# Minibinder mutants against a leucine-rich repeat protein

The target was a leucine-rich repeat domain-containing protein from Actinomycetes.

Target sequence: MTPLLAAYPGLREFGVRGGNHLAFPSLVHPGLETLVVESGGLGAEVVRGIAGSELPALERIELWLGTDEYGGDSSPADLAPLLSGEGFPALRSLGLCNSVIEDLLAAAVASAPVVARLDRLDLSMGVLTDEGAAALLDGQPLTHLRELDLEHHYLSEAMAERLTAALAPHGVRVVLDDPQEPEDDGDGDVWRYVSTGE

Starting minibinder: DSRLVLVFVFLGHEISVDLDDLADVRSRWDDDFDLRVKEARVRVRDGGEEYEIEIRVAVDEEGTRLYIEISVRRLARAR

Co-folded model of the target and the binder:
């Protein structure tokens, strides 16, 4: 990957989709503004490589983290350099999407230093529940955001109303489309699914 | 002089695709002719199963946008 980006010194947008087995080293690129990495299971090594990148012009990052069934074994700790905002001084939009650990990501984001600089936070397409949403509301203020995207979620109607009431009066667009219902298999087990499994 | 190579791992197999050797195709999107798309297909045999890996690389003329898509499908059992 590193030699590839060096061949494109004017690159502003880089997107990679697919392949649970991609190798993704830390990147150094002076002008890259947008990075999107999508996988059905983005591994911890890949997440750490991305988080350790030196991307001073990066304005938007979007990671589709997926599930452990497809190799997604990352944790919020693997994102710590990204959540601190060090190495990403221009970052304005952060997406941690399509994750089986969306509640844990929400809790980590709730106190992350980088959030003060964002105008868009995206925790969509995963398995976010009232627990993660409550962590967001109990954390640092989000009223400076222009958008909080929580599309495809498992929030109660009451939690959705709490989020809207807390944020919409400040001009924050709260996206709560495509609410999901857990699946009950009759054994008392409850199943929640990310938007894209593969 | 320099060759662009995409390297990834699938089921423990290291796969190298020389991007200079990909077939050039026109964009298939009627509304977006700004991207030049290159495609390759690689077959991998593992554990009695055969897989086809499609690699699609899309880049604009100025080299300001680069997208890589890797998709895998299992082929019908032939043996």
């Amino acid at each position: 990957m590193t030699p590839l980006l060096a061949a494109y010194p004017g690159l502003r947008e880089f997107g990679v989709r697919g392949g649970n087995h991609l190798a993704f080293p830390s990147l150094v690129h002076p002008g890259l503004e947008t990075l999107v990495v999508e996988s059905g299971g983005l591994g911890a090594e890949v997440v750490r490589g991305i988080a350790g990148s030196e991307l001073p012009a990066l304005e938007r990052i979007e990671l589709w983290l997926g599930t452990d069934e497809y190799g997604g074994d990352s944790s919020p700790a693997d994102l710590a350099p990204l959540l601190s905002g060090e190495g990403f001084p221009a970052l304005r939009s952060l997406g941690l999407c399509n994750s089986v650990i969306e509640d844990l990501l929400a809790a980590a984001v709730a106190s992350a230093p980088v959030v003060a600089r964002l105008d868009r936070l995206d925790l969509s397409m995963g398995v976010l529940t009232d627990e993660g949403a409550a962590a967001l509301l109990d954390g640092q203020p989000l009223t400076h955001l222009r958008e909080l995207d929580l599309e495809h979620h498992y929030l109660s109607e009451a939690m959705a109303e709490r989020l809207t009431a807390a944020l919409a009066p400040h001009g924050v667009r709260v996206v709560l489309d495509d609410p999901q219902e857990p699946e009950d298999d009759g054994d008392g087990d409850v199943w929640r699914y990310v938007s894209t499994g593969e | 002089d320099s060759r662009l190579v995409l390297v990834f791992v699938f089921l423990g197999h290291e796969i190298s695709v020389d991007l200079d050797d990909l077939a050039d195709v026109r964009s298939r999107w009627d509304d977006d002719f700004d991207l030049r798309v290159k495609e390759a297909r690689v077959r991998v045999r593992d554990g009695g199963e055969e897989y086809e890996i499609e690699i699609r690389v899309a880049v604009d003329e100025e080299g300001t946008r680069l997208y890589i898509e890797i998709s895998v499908r299992r082929l019908a059992r032939a043996r």

All structures and binding outcomes here were predicted by computer, and none was measured experimentally.

## 1. Mutant L66K+Y67H

L66K+Y67H greatly reduced predicted binding relative to the starting design, which remained the current lead. In the binder's fifth strand, L66 had packed against target L4, Y8, L11 and F14 and made backbone hydrogen bonds with target E13 and G15. Binder Y67 had hydrogen-bonded to target E13. The mutant could not be placed reliably on the target. A charged lysine probably suited the hydrophobic patch poorly, although the swaps were not separated.

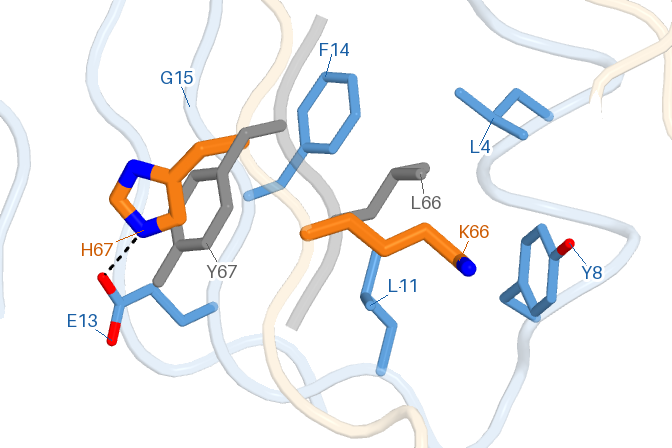
L66K+Y67H near target L4, Y8, L11, E13, F14 and G15, with old side chains gray, new ones orange and target residues blue. These views use one predicted model apiece and draw its polar contacts as dashes; some don't hold up in repeat predictions, and the text doesn't count them.

## 2. Mutant L11H+I68V

Predicted binding was essentially unchanged by L11H+I68V. Binder loop residue 11 only grazed target H21, as either leucine or histidine. In the fifth strand, the shorter V68 gave up packing on target F14 but kept the backbone hydrogen bonds to target G15 and R17. Binder V9 also lost its backbone bond to target H21, without an evident net cost.

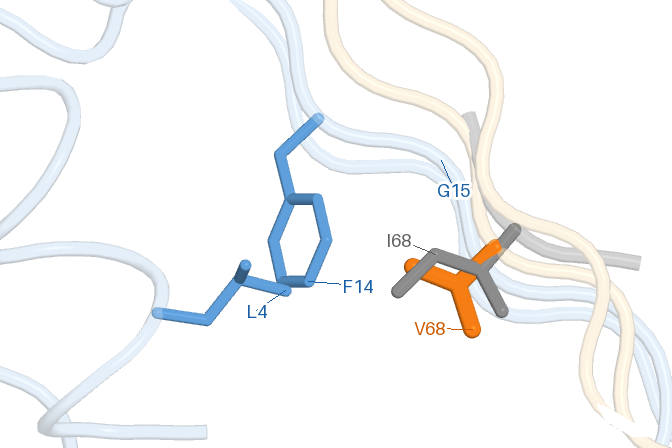
I68V beside target L4, F14 and G15.

## 3. Mutant L11V+I68V

With L11V+I68V, predicted binding was reduced. Binder V11 made no lasting target contact, while binder F10 gained packing on target H21. The contacts lost by binder residues 68 and 9 matched those in mutant 2, so the difference probably arose at position 11, perhaps because β-branched valine altered the loop.

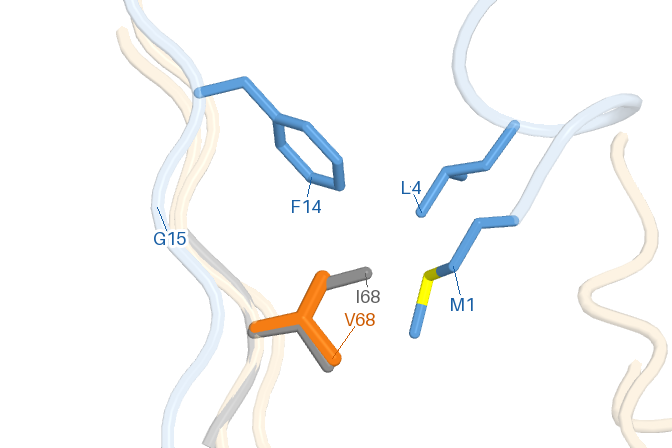
I68V with target M1, L4, F14 and G15.

## 4. Mutant F8Y

The single swap F8Y reduced predicted binding. F8, in the binder's first strand, had packed on target L22, whereas tyrosine merely brushed target H21. Neighboring binder V9 lost its backbone bond to target H21. The added hydroxyl may have been awkward beside a nonpolar leucine, shifting the strand.

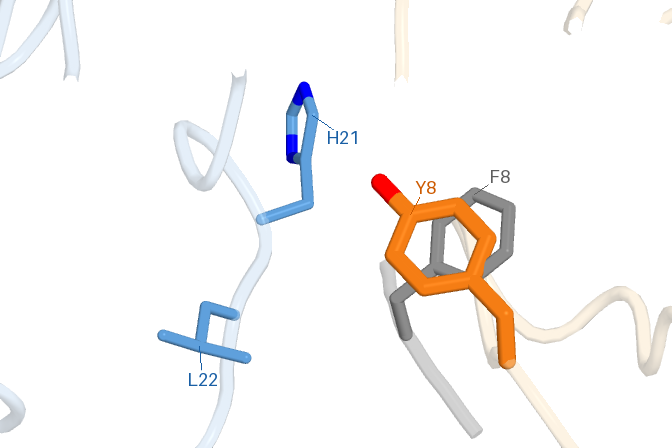
F8Y next to target H21 and L22.

## 5. Mutant L4P

L4P improved predicted binding and became the current lead. Like the leucine it replaced, this binder loop proline packed against target A7 and Y8, so the contacts did not explain the gain. Proline restricts the backbone and may have held the loop in a favorable shape.

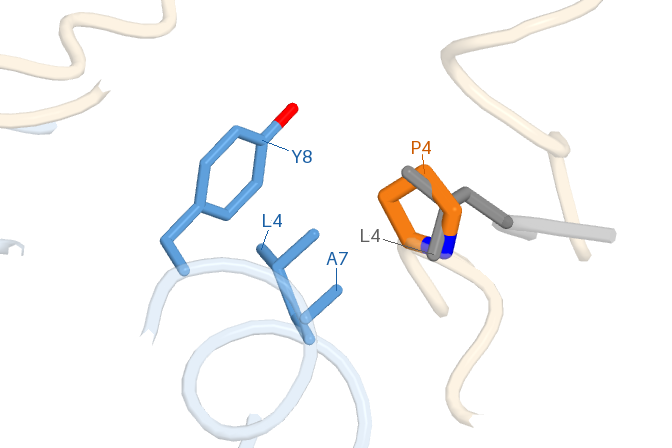
L4P near target L4, A7 and Y8.

## 6. Mutant G47R+G63A

Predicted binding improved with G47R+G63A, and both swaps were carried forward. Binder loop residue 47 had no stable target contact before or after. In another binder loop, G63 had formed a backbone hydrogen bond with target L11, whereas A63 packed on target Y8. The new methyl group may have helped, as might replacing flexible glycines, but neither swap was tested alone.

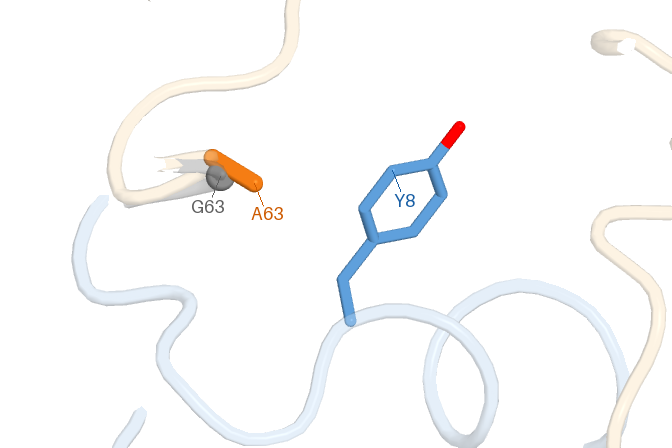
G63A beside target Y8.

## 7. Mutant I68V

I68V alone left predicted binding about the same and was not retained. Valine again kept the backbone bonds to target G15 and R17 without packing on target F14, while binder L6 gained contact with target L4. Strand pairing apparently mattered more here than isoleucine's extra carbon.

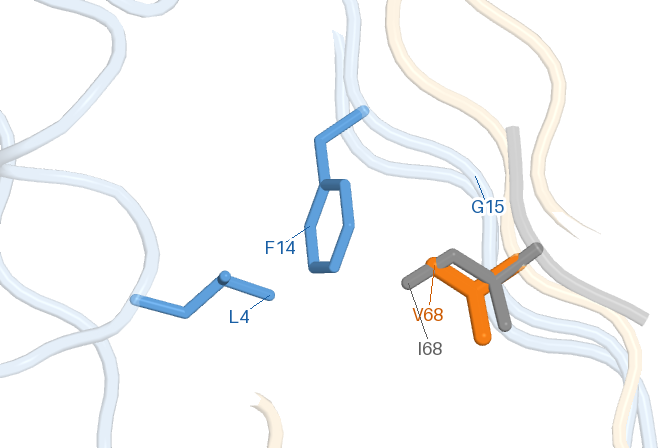
I68V near target L4, F14 and G15.

## 8. Mutant L6F+V72L

L6F+V72L sharply reduced predicted binding. In the binder's first strand, L6 had packed on target L22, but phenylalanine lay against target M1, L4 and V16. In the fifth strand, V72L removed a marginal contact with target H21. Binder E69 replaced binder D30 as the salt-bridge partner of target R17, and binder S2 left target A7. The larger side chains may have shifted the interface, though their shares were unclear.

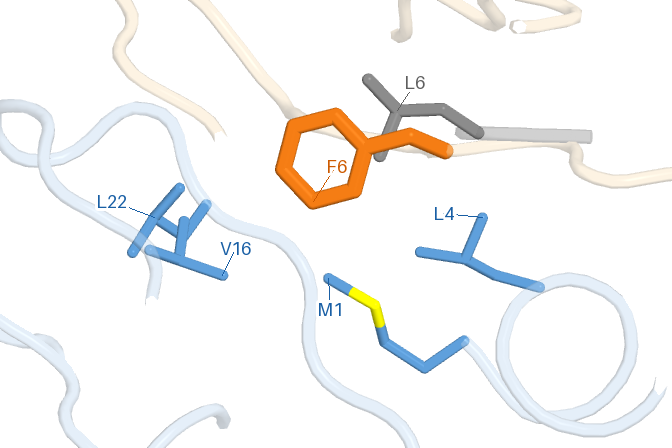
L6F among target M1, L4, V16 and L22.

## 9. Mutant D30E+L66F

A large reduction in predicted binding followed D30E+L66F. Binder loop residue E30 preserved the salt bridge to target R17. Binder F66 kept leucine's backbone bonds and its packing on target Y8, L11 and F14, and also reached target L4. Binder I68 gained contact with target V16. Lost contacts therefore did not explain the result; the ring may have fitted poorly, but D30E could also have contributed.

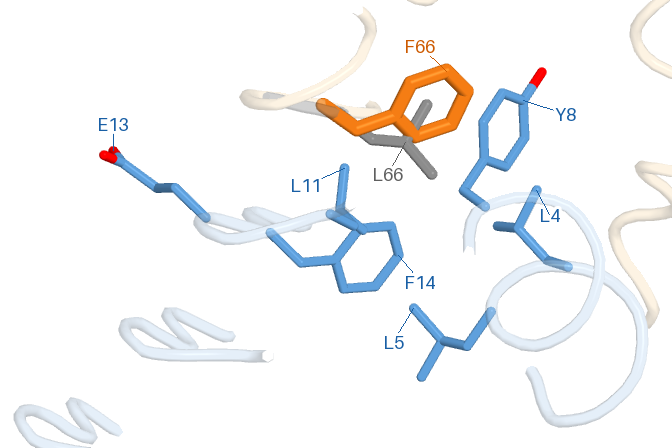
L66F with target L4, L5, Y8, L11, E13 and F14.

## 10. Mutant L6S+Y67L

Predicted binding was greatly reduced by L6S+Y67L. Binder residue 6 exchanged packing on target L22 for backbone bonds with target T2 and L4. Binder L67 lost tyrosine's hydrogen bond and packing with target E13, and scarcely touched target G15. Binder S2 and P4 left target A7 as new contacts formed elsewhere. Removing a nonpolar side chain at position 6 may have rearranged the binder's N-terminal segment.

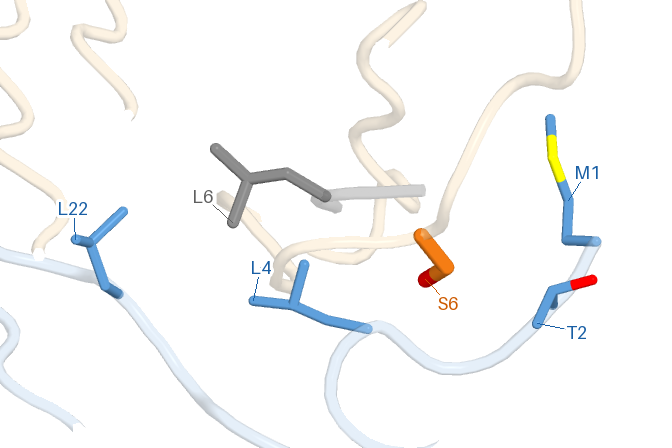
L6S near target M1, T2, L4 and L22.

## 11. Mutant F8L+V9N

F8L+V9N improved predicted binding, making this mutant the current lead. In the binder's first strand, L8 kept phenylalanine's packing on target H21, although both it and binder I70 lost contact with target L22. Binder N9 retained the backbone pairing with target H21 and added a further hydrogen bond to it. That bond may have outweighed the lost packing, but the credit could not be divided between the swaps.

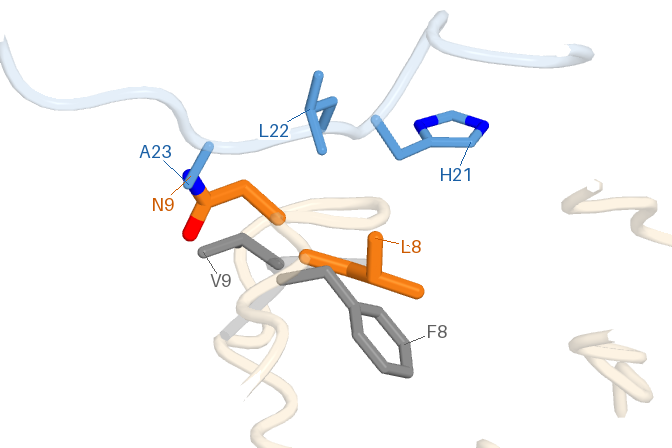
F8L+V9N beside target H21, L22 and A23.

## 12. Mutant L66M

On its own, L66M reduced predicted binding. Methionine kept leucine's contacts and reached target L4, and binder V5 and I68 gained contacts. However, binder N9 lost its extra bond to target H21, binder D30 its salt bridge to target R17, and binder V7 its packing on target M1. As with phenylalanine, a longer reach may have disturbed the fit elsewhere.

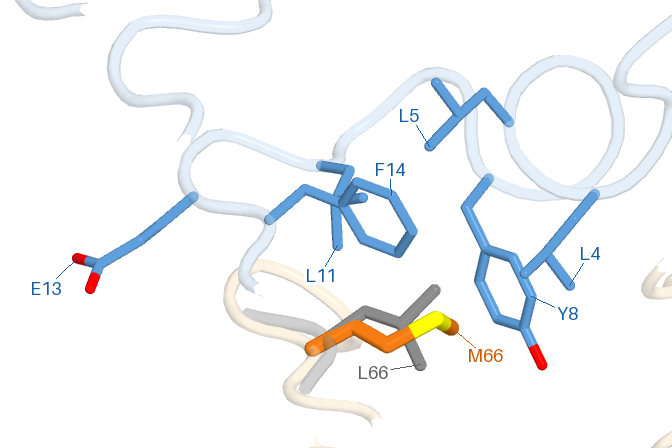
L66M among target L4, L5, Y8, L11, E13 and F14.

## 13. Mutant S2P+I68V

S2P+I68V left predicted binding essentially unchanged. In the binder's N-terminal loop, proline rested on target A6 and A7 as serine had, suggesting that the hydroxyl was dispensable. Binder V68 again lost packing on target F14 but kept its backbone bonds.

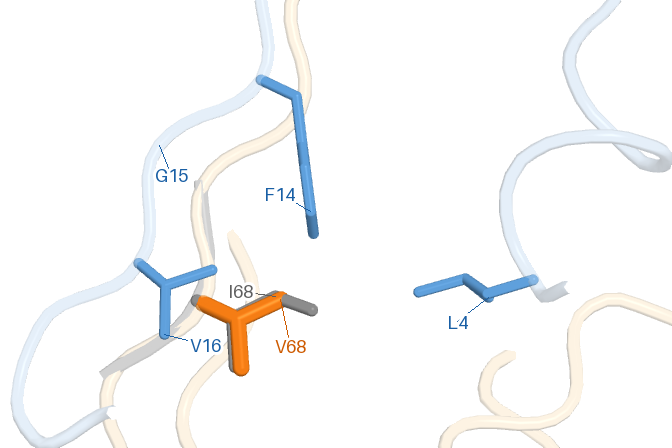
I68V with target L4, F14, G15 and V16.

## 14. Mutant L19M

Predicted binding was reduced by L19M. Both side chains packed on target L4 from this binder loop, but binder S2 lost target A6 and A7, and binder L8 lost target H21. New packing by binder Y67 on target G15 and binder V72 on target H21 evidently did not compensate. Flexible methionine may have supported the interface less firmly than branched leucine.

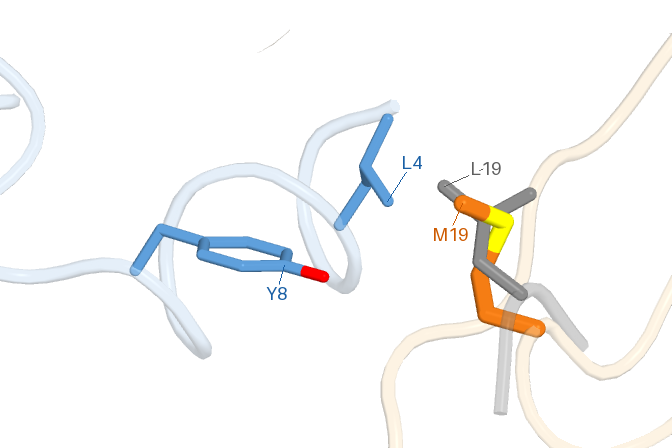
L19M near target L4 and Y8.

## 15. Mutant V37I+I68V

V37I+I68V reduced predicted binding. Residue 37, in the binder's third strand, had no steady target contact in either form. Binder V68 behaved as before, but the salt bridge between binder D30 and target R17 disappeared. Because I68V alone had been neutral in an earlier lead, V37I was the likelier cause, perhaps acting through the binder's fold.

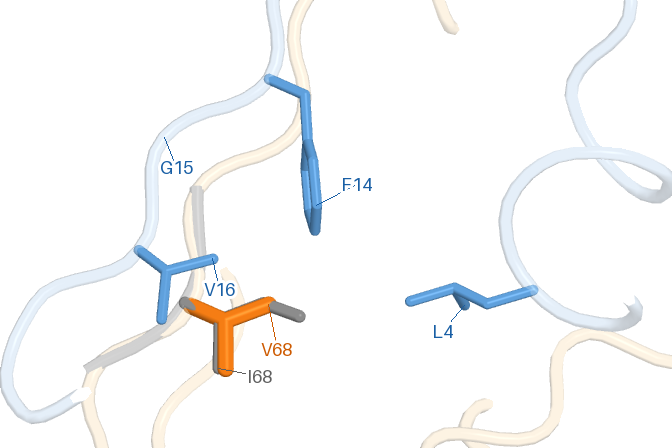
I68V beside target L4, F14, G15 and V16.

## 16. Mutant V5I+Y67L

With V5I+Y67L, predicted binding was about the same. Residue 5, in the binder's first strand, still only skimmed target L4. Binder L67 packed on target E13 without a hydrogen bond, and binder R65 gained a salt bridge to that glutamate, possibly compensating. Binder S2 lost contact with target A6. This tolerance of Y67L pointed to L6S as the likelier problem in mutant 10.

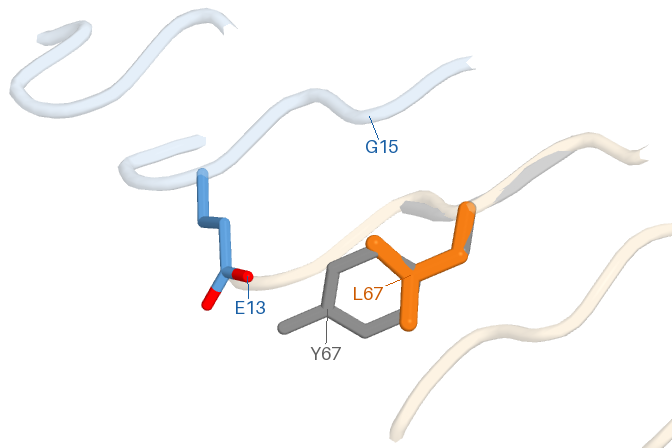
Y67L next to target E13 and G15.

## 17. Mutant D30E+L66A

Predicted binding was markedly reduced with D30E+L66A. This time binder E30 formed no salt bridge to target R17. Binder A66 kept its backbone bonds and touched target L11 and F14, but no longer reached target Y8. Alanine probably underfilled the hydrophobic patch, although the lost charge pair may also have mattered.

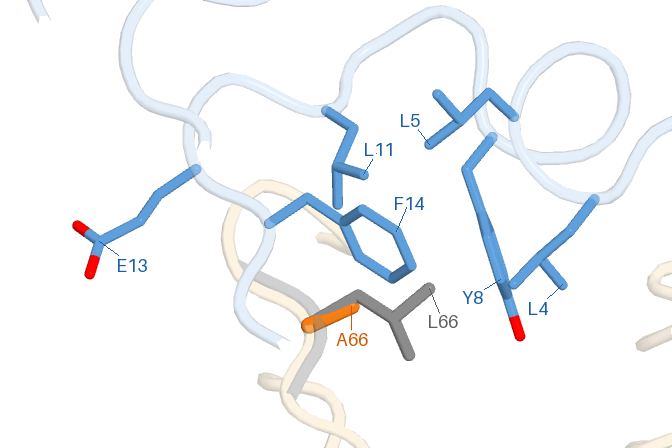
L66A with target L4, L5, Y8, L11, E13 and F14.

## 18. Mutant L6F+I70F

L6F+I70F reduced predicted binding. Binder F6 extended leucine's packing on target L4 to target M1 and L22. In the fifth strand, F70 kept the backbone bond to target R17 and added packing on target V16, R17, G18 and L22. Binder V7, however, lost target M1 and A23, including its backbone bond to the latter. The rings may have crowded the first strand away from the target.

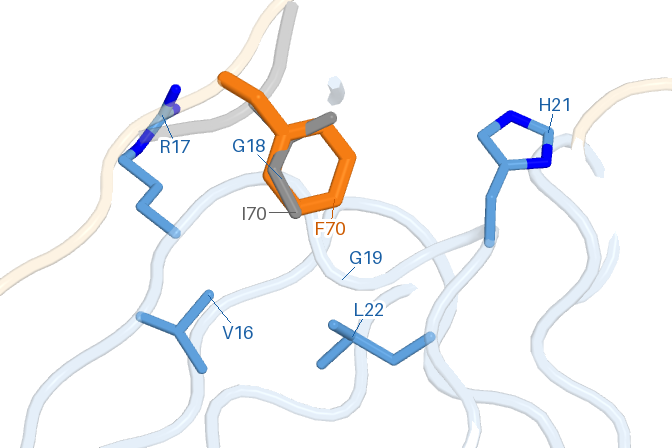
I70F among target V16, R17, G18, G19, H21 and L22.

## Final design and target preferences

Mutant 11 was the best design overall. It carried L4P, F8L, V9N, G47R and G63A, had a confidently modelled interface, and showed greatly improved predicted binding over the starting design.

Final minibinder: DSRPVLVLNFLGHEISVDLDDLADVRSRWDDDFDLRVKEARVRVRDRGEEYEIEIRVAVDEEATRLYIEISVRRLARAR

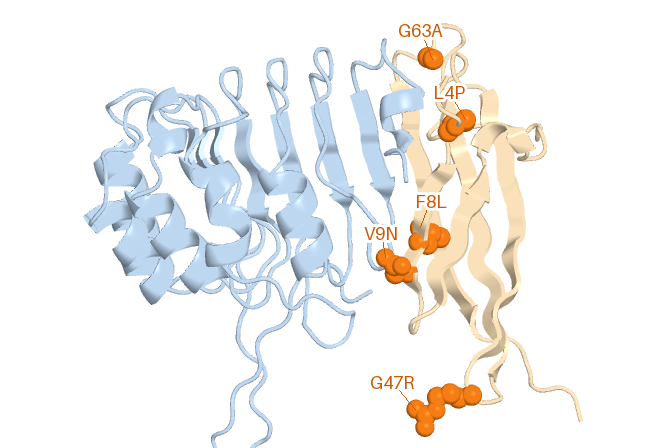
The final complex, with the target pale blue, the binder pale orange and side chains that differ from the start as orange spheres.

The predictions favored backbone pairing of binder residues 64, 66, 68 and 70 along target R12 to R17, and of binder residues 7 and 9 with target A23 and H21. Leucine was preferred at binder position 66, against target Y8, L11 and F14; every mutant with a charged, smaller or longer residue there fared worse. Position 68 generally accepted isoleucine or valine, and position 67 tolerated leucine when binder R65 paired with target E13.

Elsewhere on the binder, the predictions favored P4 against target A7 and Y8, leucines at positions 6 and 19 against target L4, L8 with N9 at target H21, and D30 opposite target R17. R47 and A63 were favored as a pair, though neither contacted the target steadily in the final model. The predictions argued against tyrosine at position 8, methionine at 19 or 66 and, on the evidence of double mutants only, serine at 6 or phenylalanine at 6, 66 or 70. Added bulk often gained local contacts while reducing predicted binding, so the models favored side chains that fitted without disturbing the paired strands.